# Mutations in a minibinder against DarP

The target was the dual-action ribosomal maturation protein DarP from Alteromonadales.

Target sequence: MNQPFNDTEHYDDDDFVSKSQLKREAAALQALGEKLVNLSAGKLAKIPLDDSLADAILLAQKIRNKREGYRRQLQFIGKIMRQLDTAEIEAAVAELEKQHDTQNAFFHQLEKTRDAILSDGDEAIQAFLADYPLADRQKLRQLYRQAQKQQQQNKPPQAARELFKYLREVAQSD

Starting binder: MSDFDDVESIARLESQARFIRRLLQIAIEEREDDGGDDEEADIEIEEVEEAYERVLRRIRRRSQ

A model of the two together, with the target as the first chain:
Amino acid sequence: MNQPFNDTEHYDDDDFVSKSQLKREAAALQALGEKLVNLSAGKLAKIPLDDSLADAILLAQKIRNKREGYRRQLQFIGKIMRQLDTAEIEAAVAELEKQHDTQNAFFHQLEKTRDAILSDGDEAIQAFLADYPLADRQKLRQLYRQAQKQQQQNKPPQAARELFKYLREVAQSD
Amino acid sequence: MSDFDDVESIARLESQARFIRRLLQIAIEEREDDGGDDEEADIEIEEVEEAYERVLRRIRRRSQ
């Protein structure tokens, strides 16, 4: 005997889409809350949080190693966030992520510059000075030669590390 | 410029300052727990202090 399955609930597609949309929105807010808990103090200081959300986030950070309590605290943060207008929080997080991506790209570019100086010498130094004319050419050449000598002698690459540090200092001061 | 917008902005900035002050206290306590020799902790404290001072300057400007 086939069960006559009445699908009256299925013809109400607007309710189903709304329930699915609410579930996706709740998951996004819980993910945003978890992201806030994982921010460093310096980054979190830039997020405009009201007192109740701030208290909940700080408790989550304090109990991070308490697996049971931590998971419940993340769910509670998600509940708080569903009751707020989170637009400013979302904008602040997006700006931090943009700055983080820019900083990562910057450090990757410095690594490429260091590697180019180590491989191409004066040609790469000239290219760097075109972008950063206040850099000390003689210091760049000294570090390059010292790094080559250390590499040839199979020594720790101290000069290469100093070269990267100097490139960063010059690029950050401009 | 609306005075209502200025008053609301001050209250929000004061709430943010209270939060940042709590973040600063926690960061200092964590550095002390690590023996006070953690360069990453020092950088973190400086970042929180800079954020705090920025908020305080904004409050001061709007309170004049």
């Amino acid at each position: 005997m086939n069960q006559p399955f009445n699908d009256t609930e299925h013809y109400d597609d607007d309710d189903f889409v709304s329930k699915s949309q609410l579930k996706r929105e709740a998951a996004a807010l819980q993910a945003l809350g978890e992201k806030l808990v994982n921010l460093s103090a310096g980054k979190l200081a830039k997020i405009p949080l009201d007192d109740s959300l701030a208290d909940a986030i700080l408790l989550a950070q304090k109990i991070r190693n308490k697996r049971e309590g931590y998971r419940r605290q993340l769910q509670f943060i998600g509940k708080i966030m569903r009751q707020l207008d989170t637009a400013e929080i979302e904008a602040a997080v997006a700006e931090l992520e943009k700055q983080h991506d820019t900083q990562n790209a910057f450090f990757h570019q410095l690594e490429k510059t260091r590697d180019a100086i180590l491989s191409d010498g004066d040609e790469a130094i000239q290219a760097f000075l075109a972008d950063y004319p206040l850099a000390d050419r003689q210091k760049l050449r000294q570090l390059y030669r010292q790094a080559q000598k250390q590499q040839q002698q199979n020594k720790p690459p101290q000069a290469a590390r100093e070269l990267f540090k100097y490139l960063r200092e010059v690029a950050q001061s401009d | 410029m609306s005075d209502f917008d200025d008053v609301e902005s001050i209250a929000r900035l004061e709430s943010q300052a209270r939060f940042i002050r709590r973040l600063l206290q926690i960061a200092i306590e964590e550095r002390e727990d690590d023996g006070g020799d953690d360069e990453e902790a020092d950088i973190e404290i400086e970042e929180v202090e800079e954020a705090y001072e920025r908020v305080l300057r904004r409050i001061r400007r709007r309170s004049q």

All structures and outcomes below were computed, and none was confirmed by experiment.

## Contacts along both binder helices

Step 1 changed binder Arg22 to Gln and Val48 to Phe. Arg22 had formed a salt bridge with target Asp55 and rested against Leu58, while Val48 had touched target Ala41. The binder bearing both mutations was predicted to engage the target far less tightly than the starting design. It could not be placed reliably. Lost charge, added bulk or both may have been responsible.

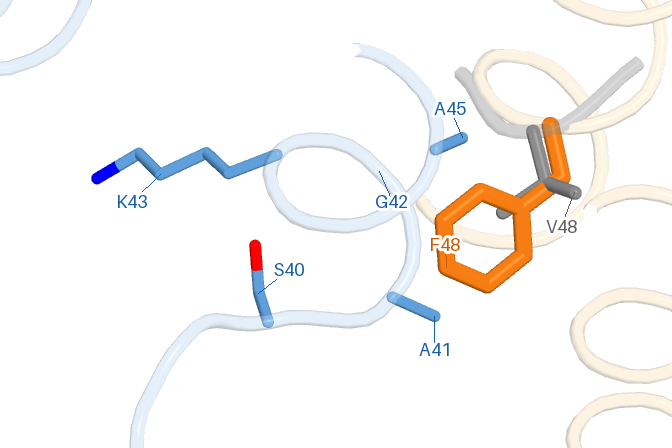
Val48 to Phe, overlaid on the earlier pose near target Ala41 and Ala45, with the old side chain gray, the new one orange and target residues blue. The close-ups each come from a single predicted structure, whose polar contacts are dashed; a bond that most other predictions lack is treated as absent in the text.

Step 2 changed Ala51 to Ser and Leu56 to Met in the binder's second helix. Ala51 had touched target Ala45, and Leu56 had no consistent partner. After these mutations, the binder was predicted to bind tighter, and it became the running best. Ser51 still touched Ala45 and Met56 still lacked a partner, so the contacts neither explained the gain nor singled out either mutation.

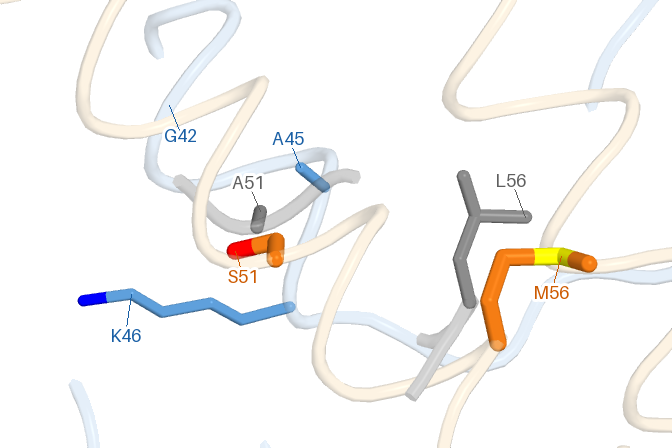
Ala51 to Ser and Leu56 to Met, with target Gly42, Ala45 and Lys46.

Step 3 changed Leu23 to Ile in the first helix, where leucine had nestled against target Leu44 and Ala45. The mutation was computed to be unfavorable for binding. Ile23 kept those partners and added target Ala41. Binder Val48 also reached Ala45, but binder Glu44 no longer lay against Ala41. Branching close to the backbone may have shifted the fit.

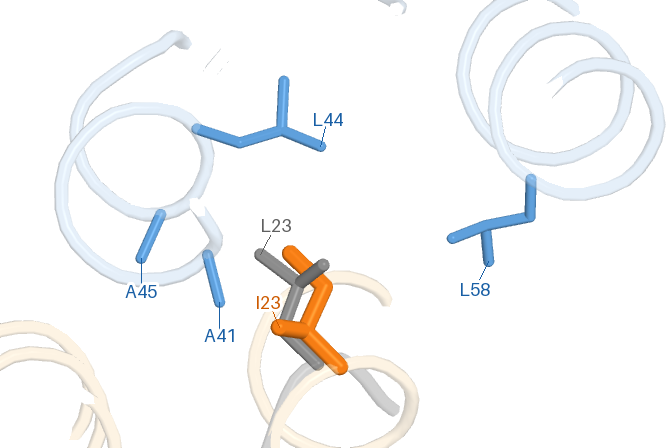
Leu23 to Ile, with target Ala41, Leu44 and Ala45.

Step 4 changed the same Leu23 to Met. This binder was expected to bind far less avidly than the running best. No dependable arrangement emerged. Since both replacements were hydrophobic, the site appeared to favor leucine's particular shape.

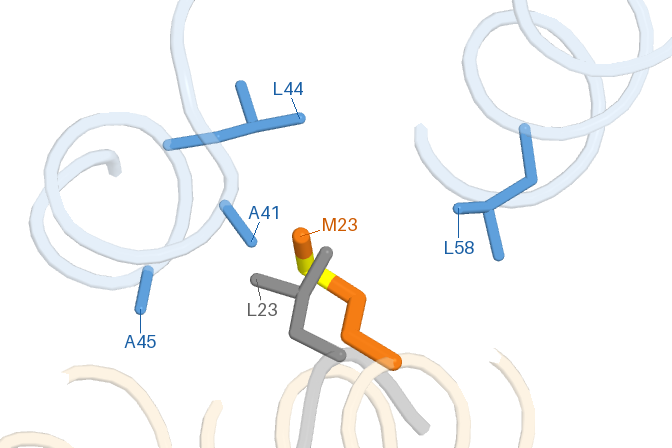
Leu23 to Met, with target Ala41, Leu44 and Ala45.

## The arginines and nearby positions

Step 5 changed Arg12 to Asn and Arg18 to Tyr. The arginines had formed salt bridges with target Glu88 and Asp51, respectively. The binder bearing both mutations was modelled as engaging the target far less tightly than the running best. Its position was uncertain, plausibly because neither neutral replacement could complement an acidic partner's charge.

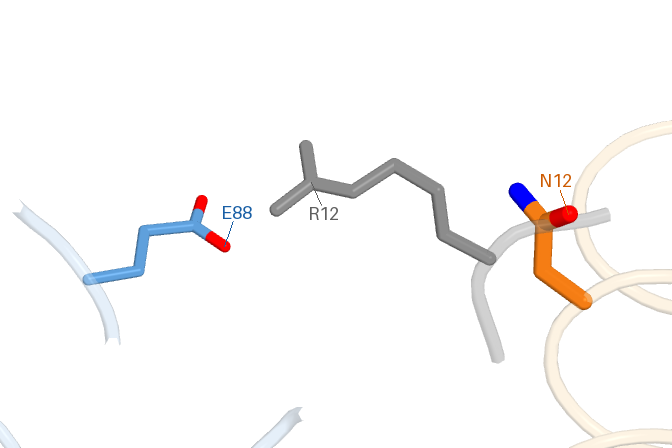
Arg12 to Asn, with target Glu88.

Step 6 changed Arg22 to His and Val48 to Trp, at the positions facing target Asp55 and Leu58, and target Ala41, respectively. Afterwards, the binder was predicted to bind far more loosely. It had no reliable placement. Histidine is shorter than arginine and mostly uncharged, and tryptophan may have crowded the interface, but their effects could not be separated.

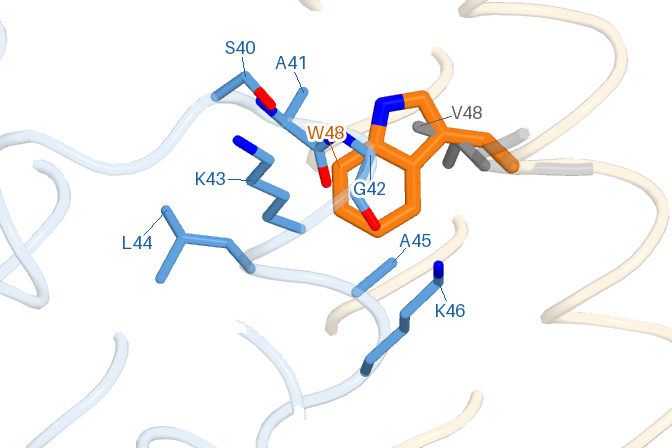
Val48 to Trp, overlaid on the earlier pose near target Ala41, Gly42 and Ala45.

Step 7 changed only Arg22 to Trp, replacing the partner of target Asp55 and Leu58. The mutation was computed to be highly unfavorable for binding. The complex was again poorly defined. Arginine probably suited this site because it offers a charged tip to the aspartate and a flexible hydrocarbon stem to the leucine.

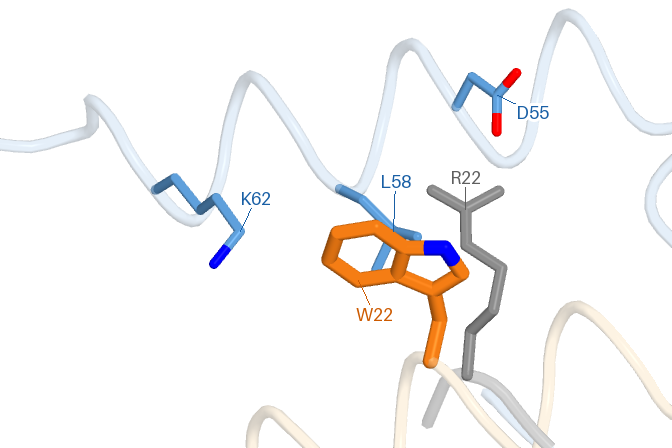
Arg22 to Trp, with target Asp55, Leu58 and Lys62.

Step 8 changed Arg12 to Lys, opposite its salt-bridge partner, target Glu88. This binder was expected to bind about as avidly as the running best, which was retained. Lys12 preserved the bridge, suggesting that either long, positive side chain could serve.

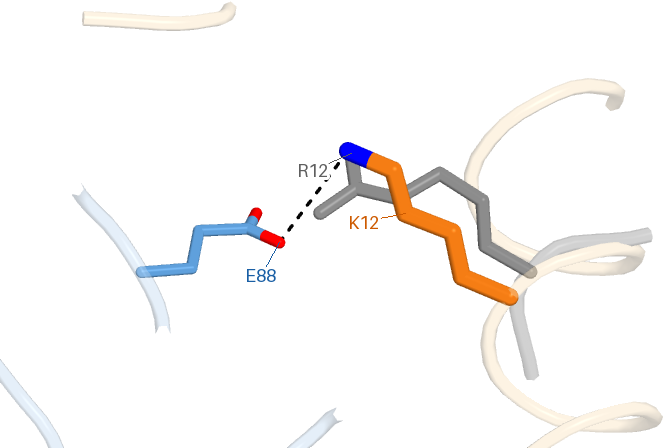
Arg12 to Lys, with target Glu88.

## The target's loop and flanking helices

Step 9 changed binder Gln16 to Asn and Glu47 to Arg. In the running best, Gln16 had only brushed the target from Ala45 to Leu49, and Glu47 had grazed target Gly42. The binder bearing both mutations was predicted to engage the target far less tightly. Asn16 brushed only Pro48 and Leu49, while Arg47 still grazed Gly42. Shorter reach or reversed charge may have mattered, but such faint contacts did not explain so large a loss.

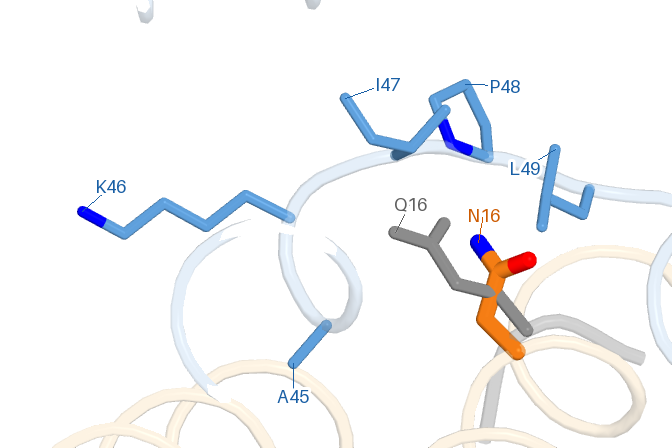
Gln16 to Asn, with target residues Ala45 to Leu49.

Step 10 changed only Arg18 to Tyr, replacing the salt-bridge partner of target Asp51. After this mutation, the binder was predicted to bind more loosely. Tyr18 found no lasting contact, so the missing bridge was the likely cause. The loss was smaller than in step 5, implying that Arg12 to Asn had added to the damage there.

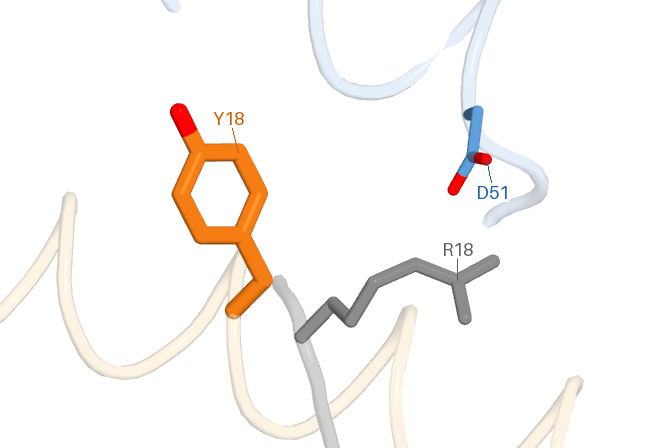
Arg18 to Tyr, with target Asp51.

Step 11 changed Gln16 to His, where glutamine had skimmed target Ala45 to Leu49. The mutation was computed to be favorable for binding and joined the running best. His16 hydrogen-bonded to the backbone of target Ala45 and Ile47 and lay against Ile47 and Pro48. Binder Val48 also gained contact with Ala45. The rigid, polar ring probably suited the loop by combining hydrogen bonding with a flat contact surface.

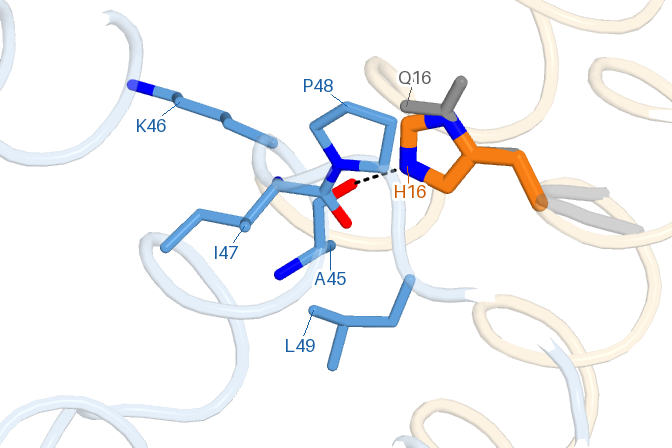
Gln16 to His, with target Ala45, Ile47 and Pro48.

Step 12 changed binder Glu47 to Pro, where glutamate had grazed target Gly42. This binder was expected to bind less avidly than the running best. Pro47 pressed against Gly42, but binder Glu44 lost its hydrogen bond to that residue's backbone, and Val48 lost contact with target Ala45. Proline, which lacks a backbone amide hydrogen, may have distorted the second helix.

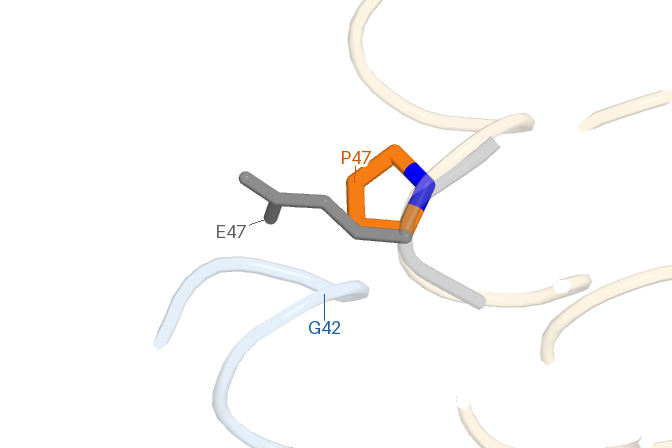
Glu47 to Pro, with target Gly42.

Step 13 changed His16 to Val, replacing the ring that had bonded to the target's Ala45 and Ile47 backbone. The binder bearing this mutation was modelled as engaging the target far less tightly than the running best. No trustworthy complex resulted. Valine's short, nonpolar side chain could not supply those hydrogen bonds and probably fell short of the loop.

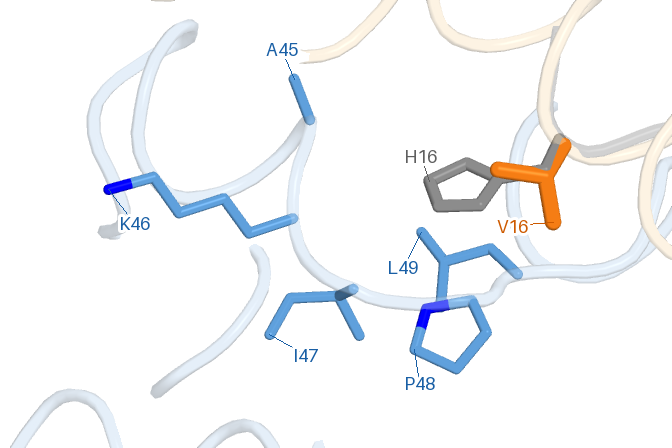
His16 to Val, with target Ala45, Ile47 and Pro48.

## The surface around target Asp51

Step 14 changed Arg18 to Gln and Phe19 to Ile. Arg18 had paired with target Asp51, and Phe19 had covered target Leu44, Leu49, Ala54 and Leu58. After these mutations, the binder was predicted to bind more loosely. Gln18 had no persistent partner. Ile19 touched Leu49, Asp50 and Ala54 but missed Leu44 and Leu58, and binder Arg22 also lost contact with Leu58. The missing salt bridge and reduced hydrophobic coverage could each have contributed.

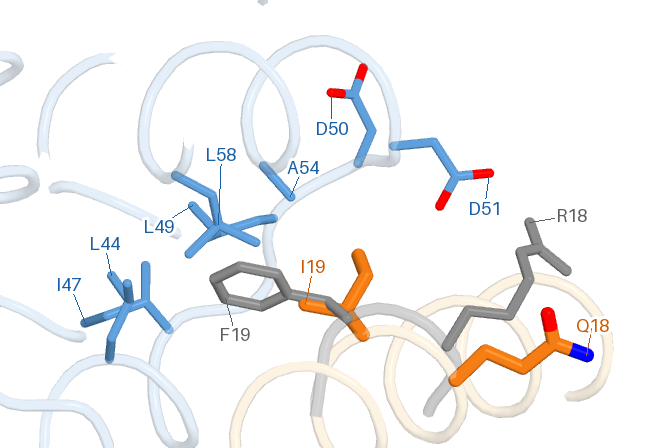
Arg18 to Gln and Phe19 to Ile, with target Leu44, Leu49, Asp51, Ala54 and Leu58.

Step 15 changed Ser15 to Gln. Serine had hydrogen-bonded to both the side chain and backbone of target Asp51. The mutation was computed to be roughly neutral for binding and was not kept. Gln15 retained only the backbone bond but lay against Asp50 and Asp51, perhaps an even trade.

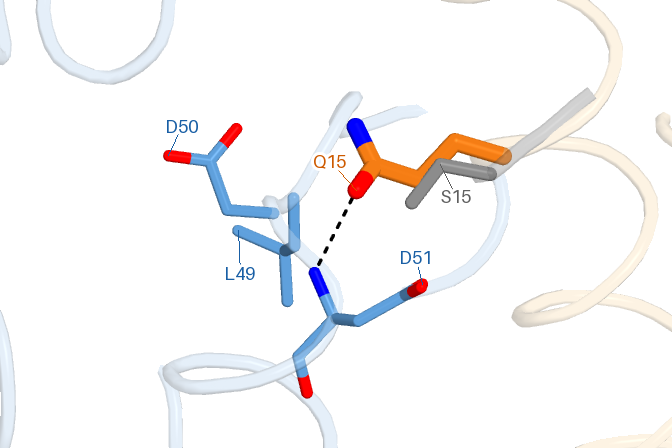
Ser15 to Gln, with target Leu49, Asp50 and Asp51.

Step 16 changed Ser15 to Ala, at the same hydrogen-bonding position beside target Asp51. This binder was expected to bind more avidly than the running best and replaced it. Ala15 only brushed target Leu49, Asp50 and Asp51, so the contacts did not explain the gain. Alanine's small size and strong helix preference may have outweighed the lost bonds.

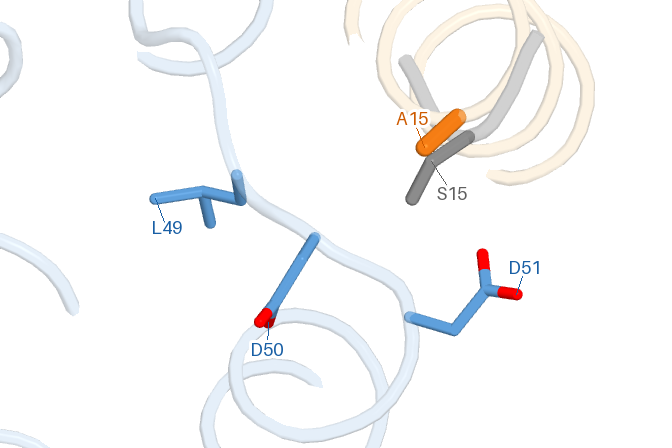
Ser15 to Ala, with target Leu49, Asp50 and Asp51.

## The final design and the target's preferences

The best design carried Ser15 to Ala, Gln16 to His, Ala51 to Ser and Leu56 to Met. It was predicted to bind far more tightly than the starting design, with a well-defined modelled interface.

Final binder: MSDFDDVESIARLEAHARFIRRLLQIAIEEREDDGGDDEEADIEIEEVEESYERVMRRIRRRSQ

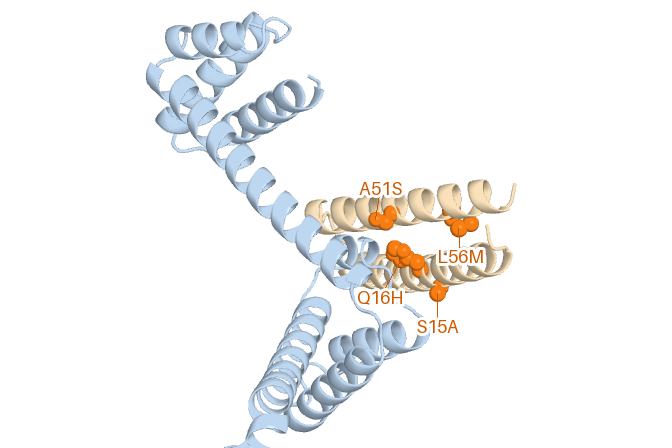
The final complex, with the target pale blue, the binder pale orange and the mutated side chains as orange spheres.

The predictions favored a hydrophobic core bordered by positive charges. Binder Phe19, Ile20, Leu23 and Ile26 covered the patch formed by target Leu44, Ala45, Leu49, Ala54 and Leu58, with leucine preferred at position 23. Arg or Lys at position 12 suited target Glu88, Arg18 suited Asp51, and Arg22 suited Asp55. Histidine at position 16 fitted the target's loop, and small alanine did best at position 15.

On the second helix, binder Glu44 bonded to the backbone of target Ala41 and Gly42, while compact Val48 and Ser51 met Ala45. Ser51 and Met56 were supported only as a pair.

The predictions argued against removing the positive charges, placing Ile or Met at position 23, Val at 16 or Pro at 47. Aromatics at position 48, Ile19, Asn16 and Arg47 also appeared in poorer designs, but only alongside other mutations, so their individual effects remained unresolved.